The surface that the binder covered ran along a strand of the target, through the proline-bearing loop that followed it and onto the face of a helix, with a serine-rich stretch near the N-terminus at one side. It presented backbone groups, nonpolar side chains and scattered charges. The target was a CRISPR-associated protein from Eubacteriales, or possibly one domain of it, and the binder was a helical miniprotein of 94 residues.

Target sequence: MNFINLSNHPSSGWGEEQKQAAKQWGTIIDYPFPEVNAQSSTQNIKELAETIVISVLKKNPSAIMCQGEMTLTYQLVKLFKEKGLTVLAACSERKISETILPDGTYQKKAVFQFVKFREY

Starting binder sequence: SEKLERLKELLREAMRKAEEGDYDEVYELEDAIEEVIEEIEDEEAKYYIRQYAEHFLDEGEMLYEEEDEDKKEFAKMLFESFGKQLLNLIEQYV

A model of the two together, with the target as the first chain:
Amino acid sequence: MNFINLSNHPSSGWGEEQKQAAKQWGTIIDYPFPEVNAQSSTQNIKELAETIVISVLKKNPSAIMCQGEMTLTYQLVKLFKEKGLTVLAACSERKISETILPDGTYQKKAVFQFVKFREY
Amino acid sequence: SEKLERLKELLREAMRKAEEGDYDEVYELEDAIEEVIEEIEDEEAKYYIRQYAEHFLDEGEMLYEEEDEDKKEFAKMLFESFGKQLLNLIEQYV
């Protein structure tokens, strides 16, 4: 049974907390989220989603993290849930990190920290 | 590395053949692609590259076998998407 990372954020770049959370469902398999043509019709998106679902099911999923272009994501989530699969999104929070630079000034930047997977 | 640069060349050739509709030529490149992947020395890189390549080659095989024009077009879209993402992944290790 596998945890399918259906997104464009490769699991090699995940923090250890996120990897461990995903491994509760199974081995992490990256499945890149396809690029969606802005010219595609609603019907084309529905049909593309059906094709992707068939492809993903061959990977023996127990859970799927699904994040990408919103209209394709909706169709994928709908279809996966209809098949009884657990479908998740990664939830993160924005945090401000301050660093003292060598010249003594402060630098602030936003850091996004993984919190949990949430079901659709 | 030398193996990663060769892999990129093979992937680009496969993608070009698919754009030209030469799906039997895409199918013929599979063995060379798999061989180069197995020669990768960095085991972490090989692990992730193999996963992406499996998706890419599965769609390449679908392009060769599928007779339904609509399904073939979707396989082509996925093939191109996986190819681009695989090339991007490889760049992280070059």

All structures and binding effects described here were model predictions, and experiments might show otherwise.

At the start, the binder's third helix laid Y48, Q51, Y52 and H55 across target S12 and the I29 to P32 strand, while its fourth helix brought F74, L78, F82 and Q85 against the end of that strand, the loop and the helix. Each step mutated the running best, which was at first the starting design.

The first step was Q51R/F82Q. Binder Q51 had rested on target I29 and hydrogen-bonded to the backbone of D30, while binder F82 had covered target Y31 and P32. The variant was expected to be a much weaker binder and was dropped. It could not be placed on the target with confidence. Disturbing a backbone hydrogen bond and removing a ring were both plausible causes, but their effects could not be separated.

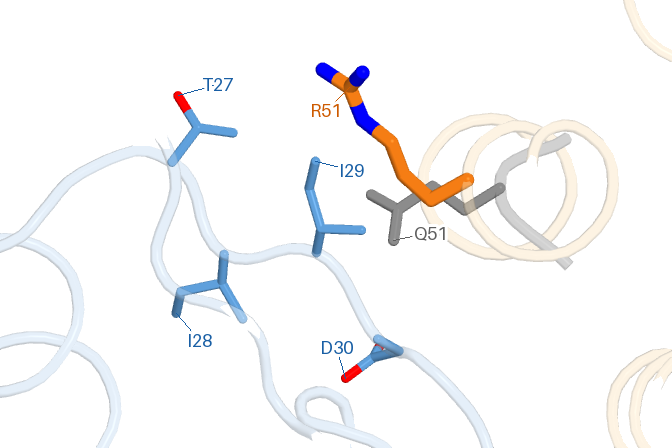
Binder Q51R beside target T27, I28, I29 and D30, with the old side chain in gray, the new one in orange and target residues in blue. Each close-up shows one of several predicted models, with close polar atoms joined by dashes; the discussion ignores those that don't recur across predictions.

The second step, E54D, shortened a binder glutamate that had only grazed target K59. Predicted binding stayed about the same, and the starting design was retained. The aspartate had no lasting contact with the target, so the mutation seemed to have removed little of value.

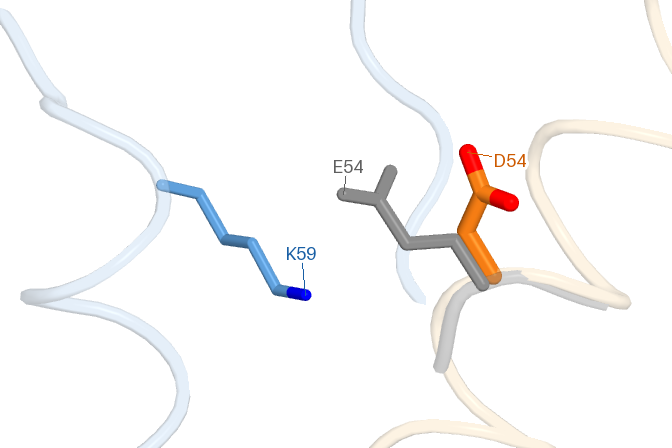
Binder E54D near target K59.

The third step, E54Y, put an aromatic ring at the same position on the fringe of target K59. This design was expected to be a weaker binder and was set aside. No reliable placement emerged, which left no contacts to explain the result. The bulk of tyrosine may have been awkward at this edge.

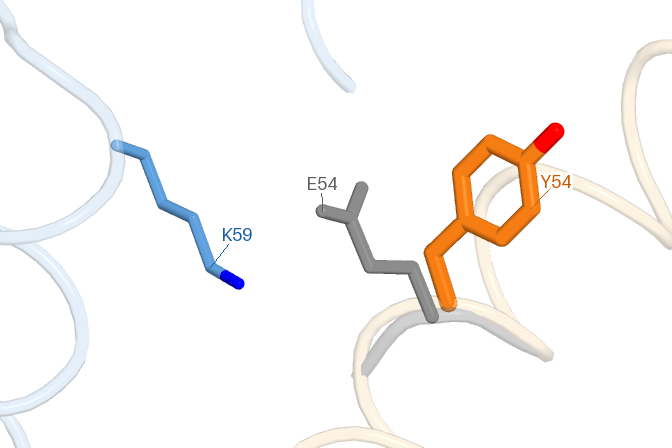
Binder E54Y near target K59.

In the fourth step, L78W replaced a binder leucine that had nestled against target P34 and I52. A far weaker binder was expected, and leucine stayed. The variant had no dependable position on the target. Probably the space between the target's loop and helix accommodated a compact aliphatic side chain but not a broad, rigid indole.

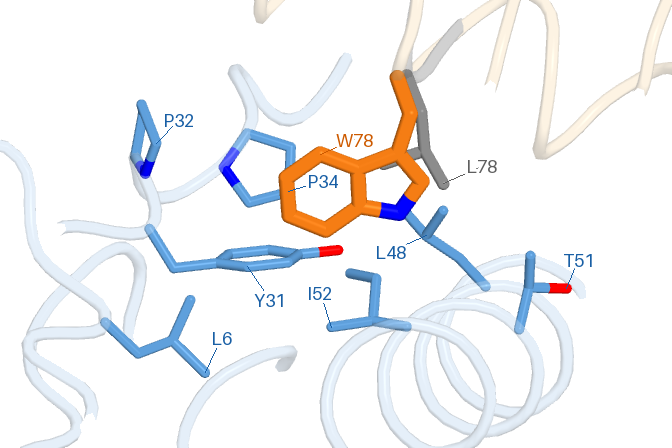
Binder L78W, overlaid on the earlier design's pose, among target Y31, P32, P34, L48, T51 and I52.

The fifth step was H55F/F82H. Binder H55 had lain against target Y31 and K59, with hydrogen bonds to K59 and the D30 backbone, and binder F82 had sat on target Y31 and P32. The double mutant was expected to be a stronger binder and became the running best. F55 packed against target I29, Y31 and K59, while H82 kept the old ring's partners and added a hydrogen bond to the backbone of target P32. Elsewhere, binder Y52 reached target P10, binder S81 bonded to the backbone of target E35, and the salt bridge with target K59 passed from binder D58 to E54. Each ring plausibly suited its new setting, one adding nonpolar contact and the other a polar edge, though neither could be credited alone.

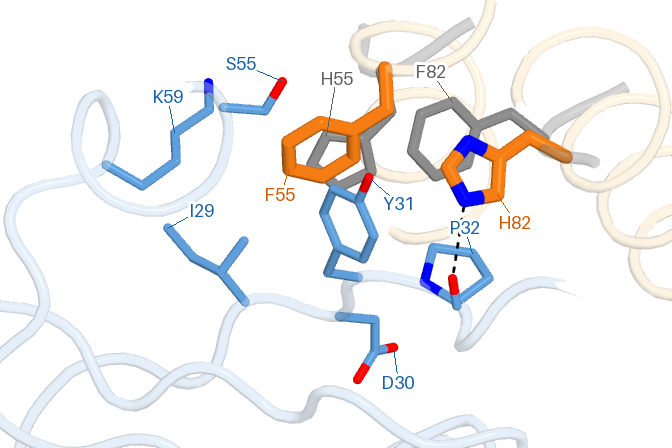
Binder H55F/F82H with target I29, D30, Y31, P32, S55 and K59.

The sixth step tried E54D on this new background, where binder E54 formed a salt bridge with target K59. This time a stronger binder was expected, and the mutation was carried forward. The aspartate again made no steady contact, so the contacts did not explain the gain. An exposed salt bridge can be worth little once the costs of shedding water and ordering flexible side chains are paid.

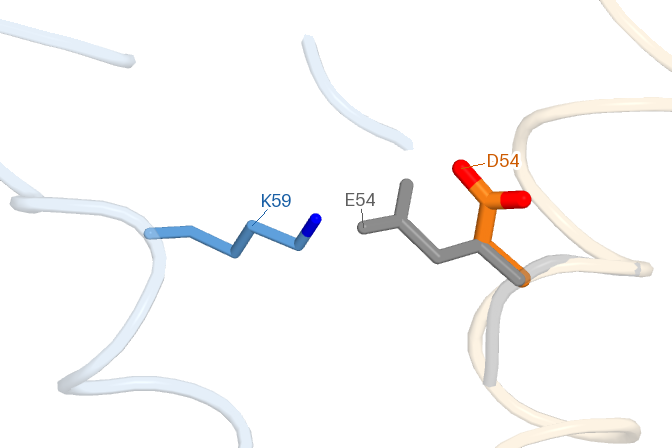
Binder E54D and the side chain of target K59.

The seventh step, F55L, exchanged the binder ring that spanned target I29, Y31 and K59 for a branched aliphatic group. The result was expected to be a weaker binder, so phenylalanine remained. Leucine touched only target Y31. Binder Q51 also lost a hydrogen bond to the backbone of target I28, and binder F74 lost contact with target N44. Leucine perhaps lacked the reach to engage Y31 and K59 together.

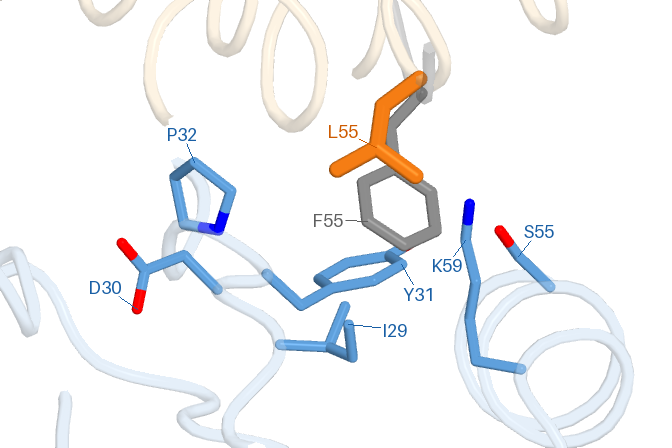
Binder F55L facing target I29, Y31, S55 and K59.

In the eighth step, E59L removed the charge from a binder residue that had merely brushed target Y31. The expectation was of a much weaker binder, and the mutation was discarded. The leucine made only glancing contact with target S55, and the binder shifted on the target. New contacts appeared, including binder M62 against target I54, but binder Y48 left target S12 and binder Q51 lost its bonds to the backbone of target I28 and D30. The glutamate may have helped set the binder's orientation by preferring water, where leucine favored burial.

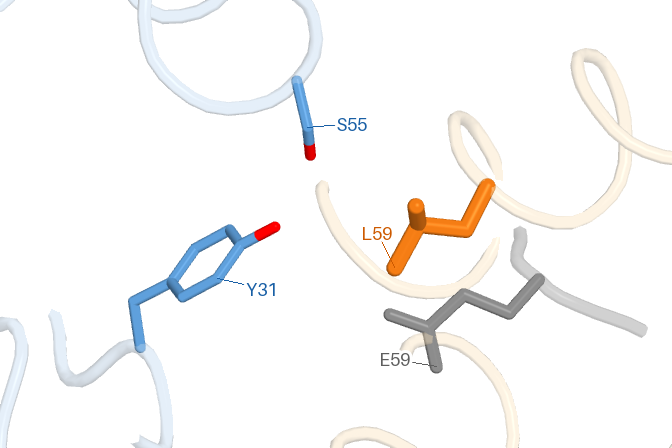
Binder E59L near target Y31 and S55.

The ninth step was Y47E/L89F. Binder Y47 had skimmed target T27 and I28, and binder L89 had leaned on target P10. Together the mutations were expected to give a far weaker binder, and neither was kept. F89 still met target P10, whereas E47 found no steady partner. Binder D54 gained a salt bridge with target K59, but binder Q51 again lost its hold on the strand backbone. Either mutation could have unsettled the fit along that strand.

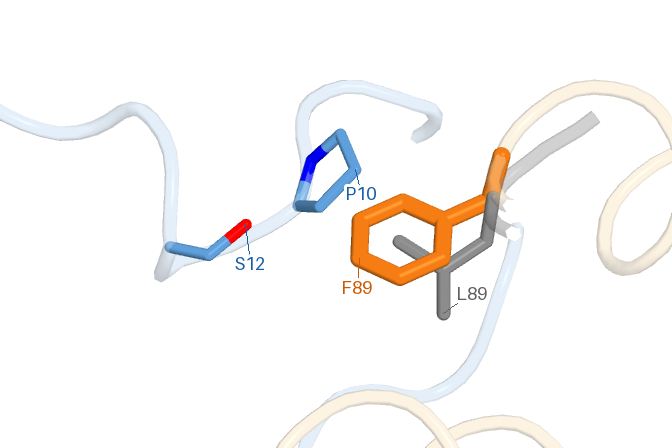
Binder L89F beside target P10 and S12.

The tenth step, Q85F, altered a binder glutamine that had packed against target P32 while hydrogen-bonding to N8 and the backbone of F33. This variant was expected to be a much weaker binder and was rejected. The ring lay against target N8, P10 and P32, and binder L89 lost its contact with P10. Binder D70 also came close to the like-charged target E47. The added packing apparently could not compensate for depriving polar groups of their hydrogen-bond partner.

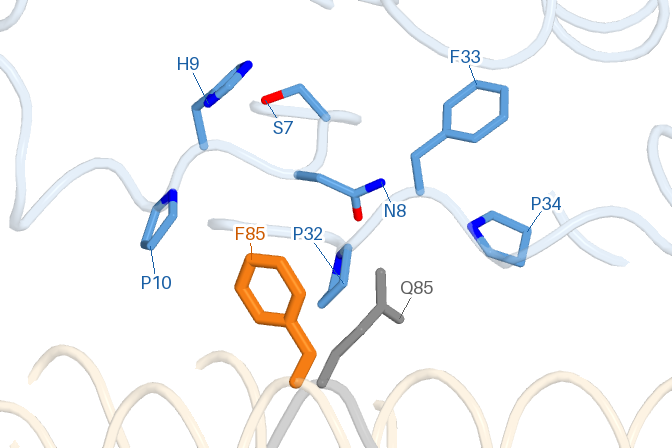
Binder Q85F among target N8, P10, P32, F33 and P34.

The eleventh step, Y48Q/Y52K, replaced two binder tyrosines, Y48 on target S12 and Y52 on target D30 and P32. A far weaker binder was expected, and both tyrosines were retained. Q48 had no stable contact, K52 touched only target P32, and the backbone bonds made by binder Q51 disappeared. The lysine formed no salt bridge with target D30. The two rings may have steadied the third helix against the strand, although their separate shares were unclear.

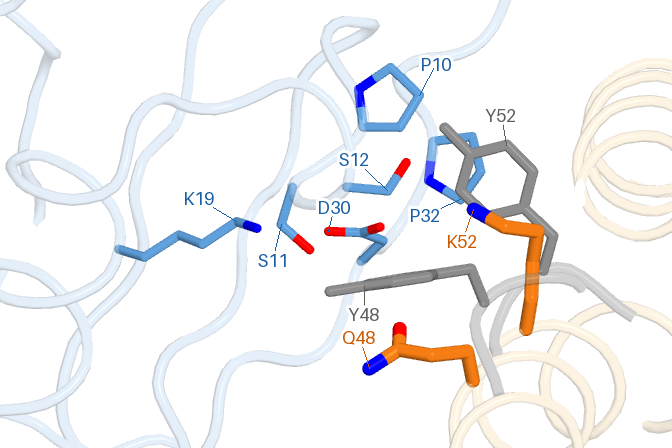
Binder Y48Q/Y52K with target P10, S11, S12, D30 and P32.

The twelfth step, Y48A, trimmed just the binder tyrosine that lay on target S12. The alanine variant was expected to be a weaker binder and was not adopted. Its methyl group scarcely reached S12. Binder Y47 and Y93 picked up hydrogen bonds to the target's I28 backbone and S12, respectively, but binder Q51 lost its bond to the backbone of target D30. This suggested that the large ring supported neighboring contacts as well as making its own.

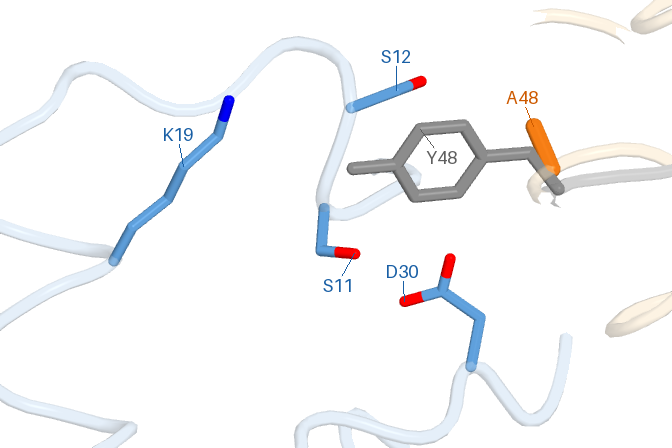
Binder Y48A near target S11, S12, K19 and D30.

The thirteenth step was Y52S/F55Q. Binder Y52 had covered target D30 and P32, and binder F55 had lain across target I29, Y31 and K59. With both changed, a weaker binder was expected, and the running best stood. S52 made no lasting contact, while Q55 packed against target Y31 and hydrogen-bonded to K59. The loss of the tyrosine's packing was a plausible cause, though this step alone could not establish it.

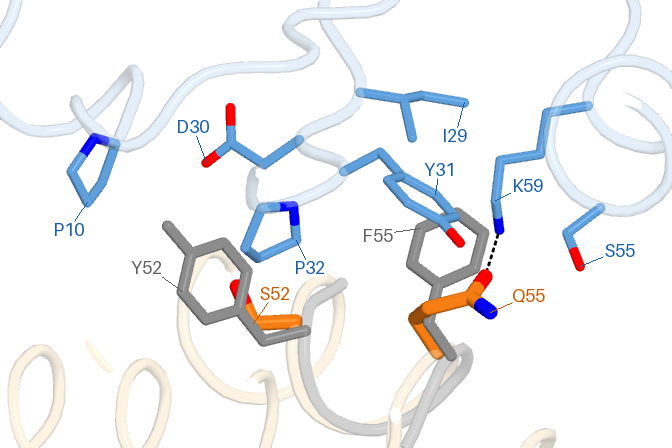
Binder Y52S/F55Q with target I29, D30, Y31, P32 and K59.

In the fourteenth step, Y48N/Q51K changed the binder tyrosine on target S12 and the binder glutamine bonded to the backbone of target I28 and D30. The pair was expected to make a much weaker binder and was abandoned. N48 still touched target S12, but K51 bonded to target S11 in place of the strand, and binder Q85 lost its bond to target N8. A glutamine amide can both donate and accept hydrogen bonds, whereas lysine can only donate, which may have accounted for part of the loss.

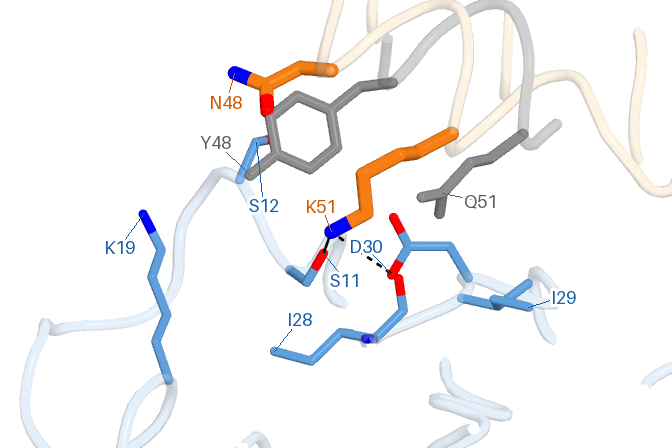
Binder Y48N/Q51K with target S11, S12, I28, I29 and D30.

The fifteenth step, D70R, reversed the charge of a residue in the binder's fourth helix that had no steady contact with the target. This design was expected to be a stronger binder and took over as the running best. The arginine formed a salt bridge with target E47 and a hydrogen bond with target N44. Its length and positive charge probably extended the interface to a spot where aspartate had been short and of the same charge as E47.

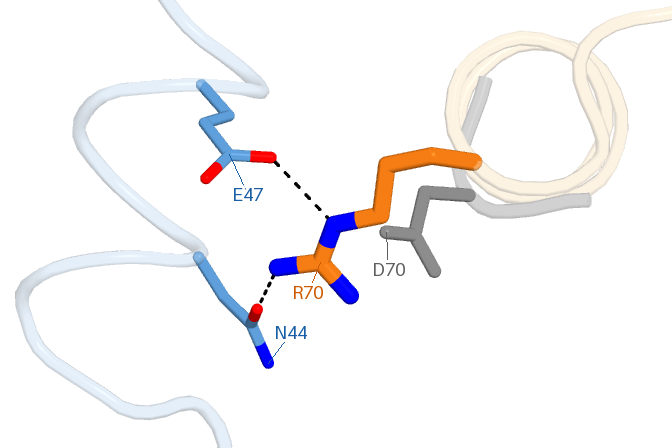
Binder D70R beside target N44 and E47.

The sixteenth step made F55Q by itself, replacing the binder ring on target I29, Y31 and K59. The variant was expected to be neither an appreciably stronger nor a weaker binder, and F55 was kept. Glutamine retained contact with target Y31 and hydrogen-bonded to K59, although binder Q51 lost its bond to the backbone of target I28. Unlike leucine, glutamine still engaged K59, which may have offset the lost packing. The result also pointed to Y52S as the likelier liability in the thirteenth step, though the backgrounds differed.

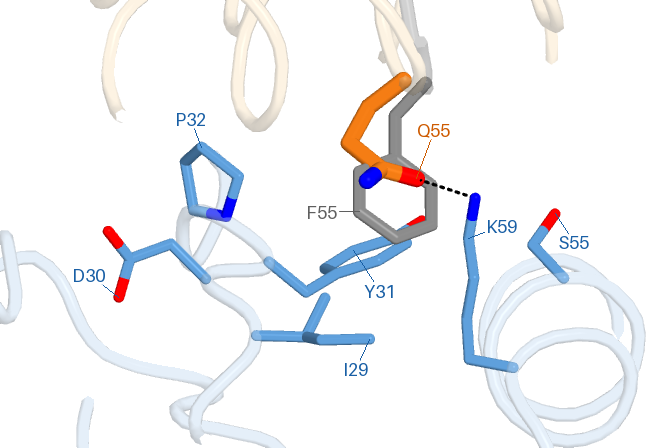
Binder F55Q facing target I29, Y31, S55 and K59.

The seventeenth step, H82N, replaced the binder histidine that rested on target Y31 and P32 and bonded to the P32 backbone. A much weaker binder was expected, so histidine stayed. Asparagine kept only the packing against target P32. Binder Y52 and E59 gained contacts with target Y31, but binder Q85 lost its hydrogen bonds to target N8 and the F33 backbone. A ring at position 82 seemed to fill the space over Y31 and P32 and to help hold Q85 in place.

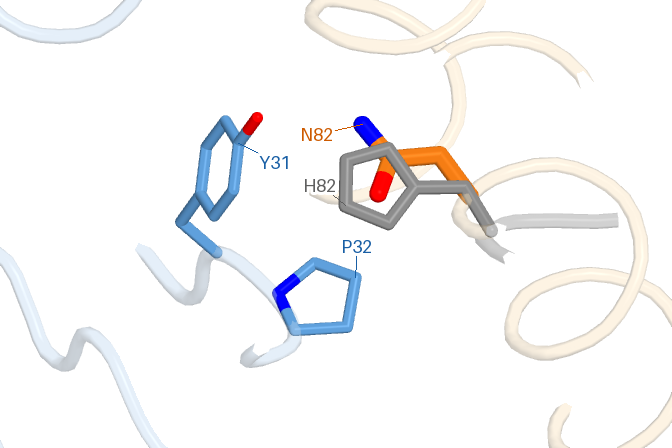
Binder H82N against target Y31 and P32.

The best design overall was the one from the fifteenth step. It carried E54D/H55F/D70R/F82H, had a confidently predicted interface, and was expected to be a much stronger binder than the starting design.

Final binder sequence: SEKLERLKELLREAMRKAEEGDYDEVYELEDAIEEVIEEIEDEEAKYYIRQYADFFLDEGEMLYEEEDERKKEFAKMLFESHGKQLLNLIEQYV

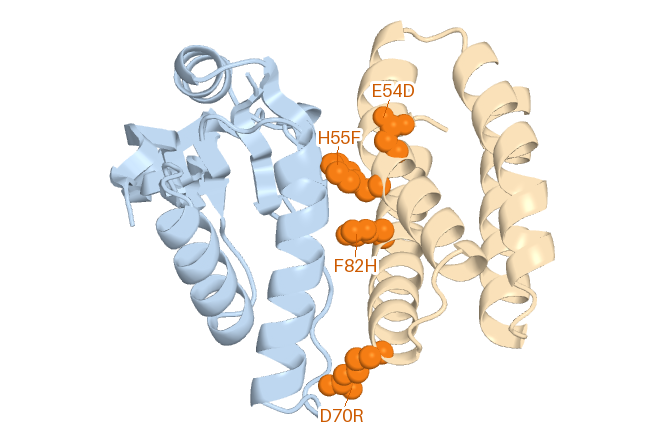
The whole final complex, with the target in pale blue, the binder in pale orange and the side chains that differ from the start as orange spheres.

The predictions favored a binder that paired with the target's exposed backbone and packed closely around those bonds. On the third helix, this meant a glutamine at 51 for the backbone of target I28 and D30, flanked by tyrosines at 48, over target S11 and S12, and at 52, over target P10, D30 and P32. The evidence for positions 51 and 52 came from contacts and paired mutations only. Position 55 did best with a side chain that reached both target Y31 and K59, as phenylalanine and glutamine did and leucine did not.

On the fourth helix, the predictions favored a histidine ring at 82 over target Y31 and P32, a hydrogen-bonding glutamine at 85 for target N8 and the F33 backbone, a compact leucine at 78 among target P34, L48 and I52, and an arginine at 70 for target N44 and E47. Binder F74 and S81 also lay in the interface but were never varied. The changes to avoid were a bulky ring at 54 or 78, a nonpolar replacement at 59 or 85, and a small side chain in place of the ring at 48 or 82. A salt bridge to target K59 was a poor guide to predicted affinity, since several disfavored variants gained one while losing hydrogen bonds to the strand.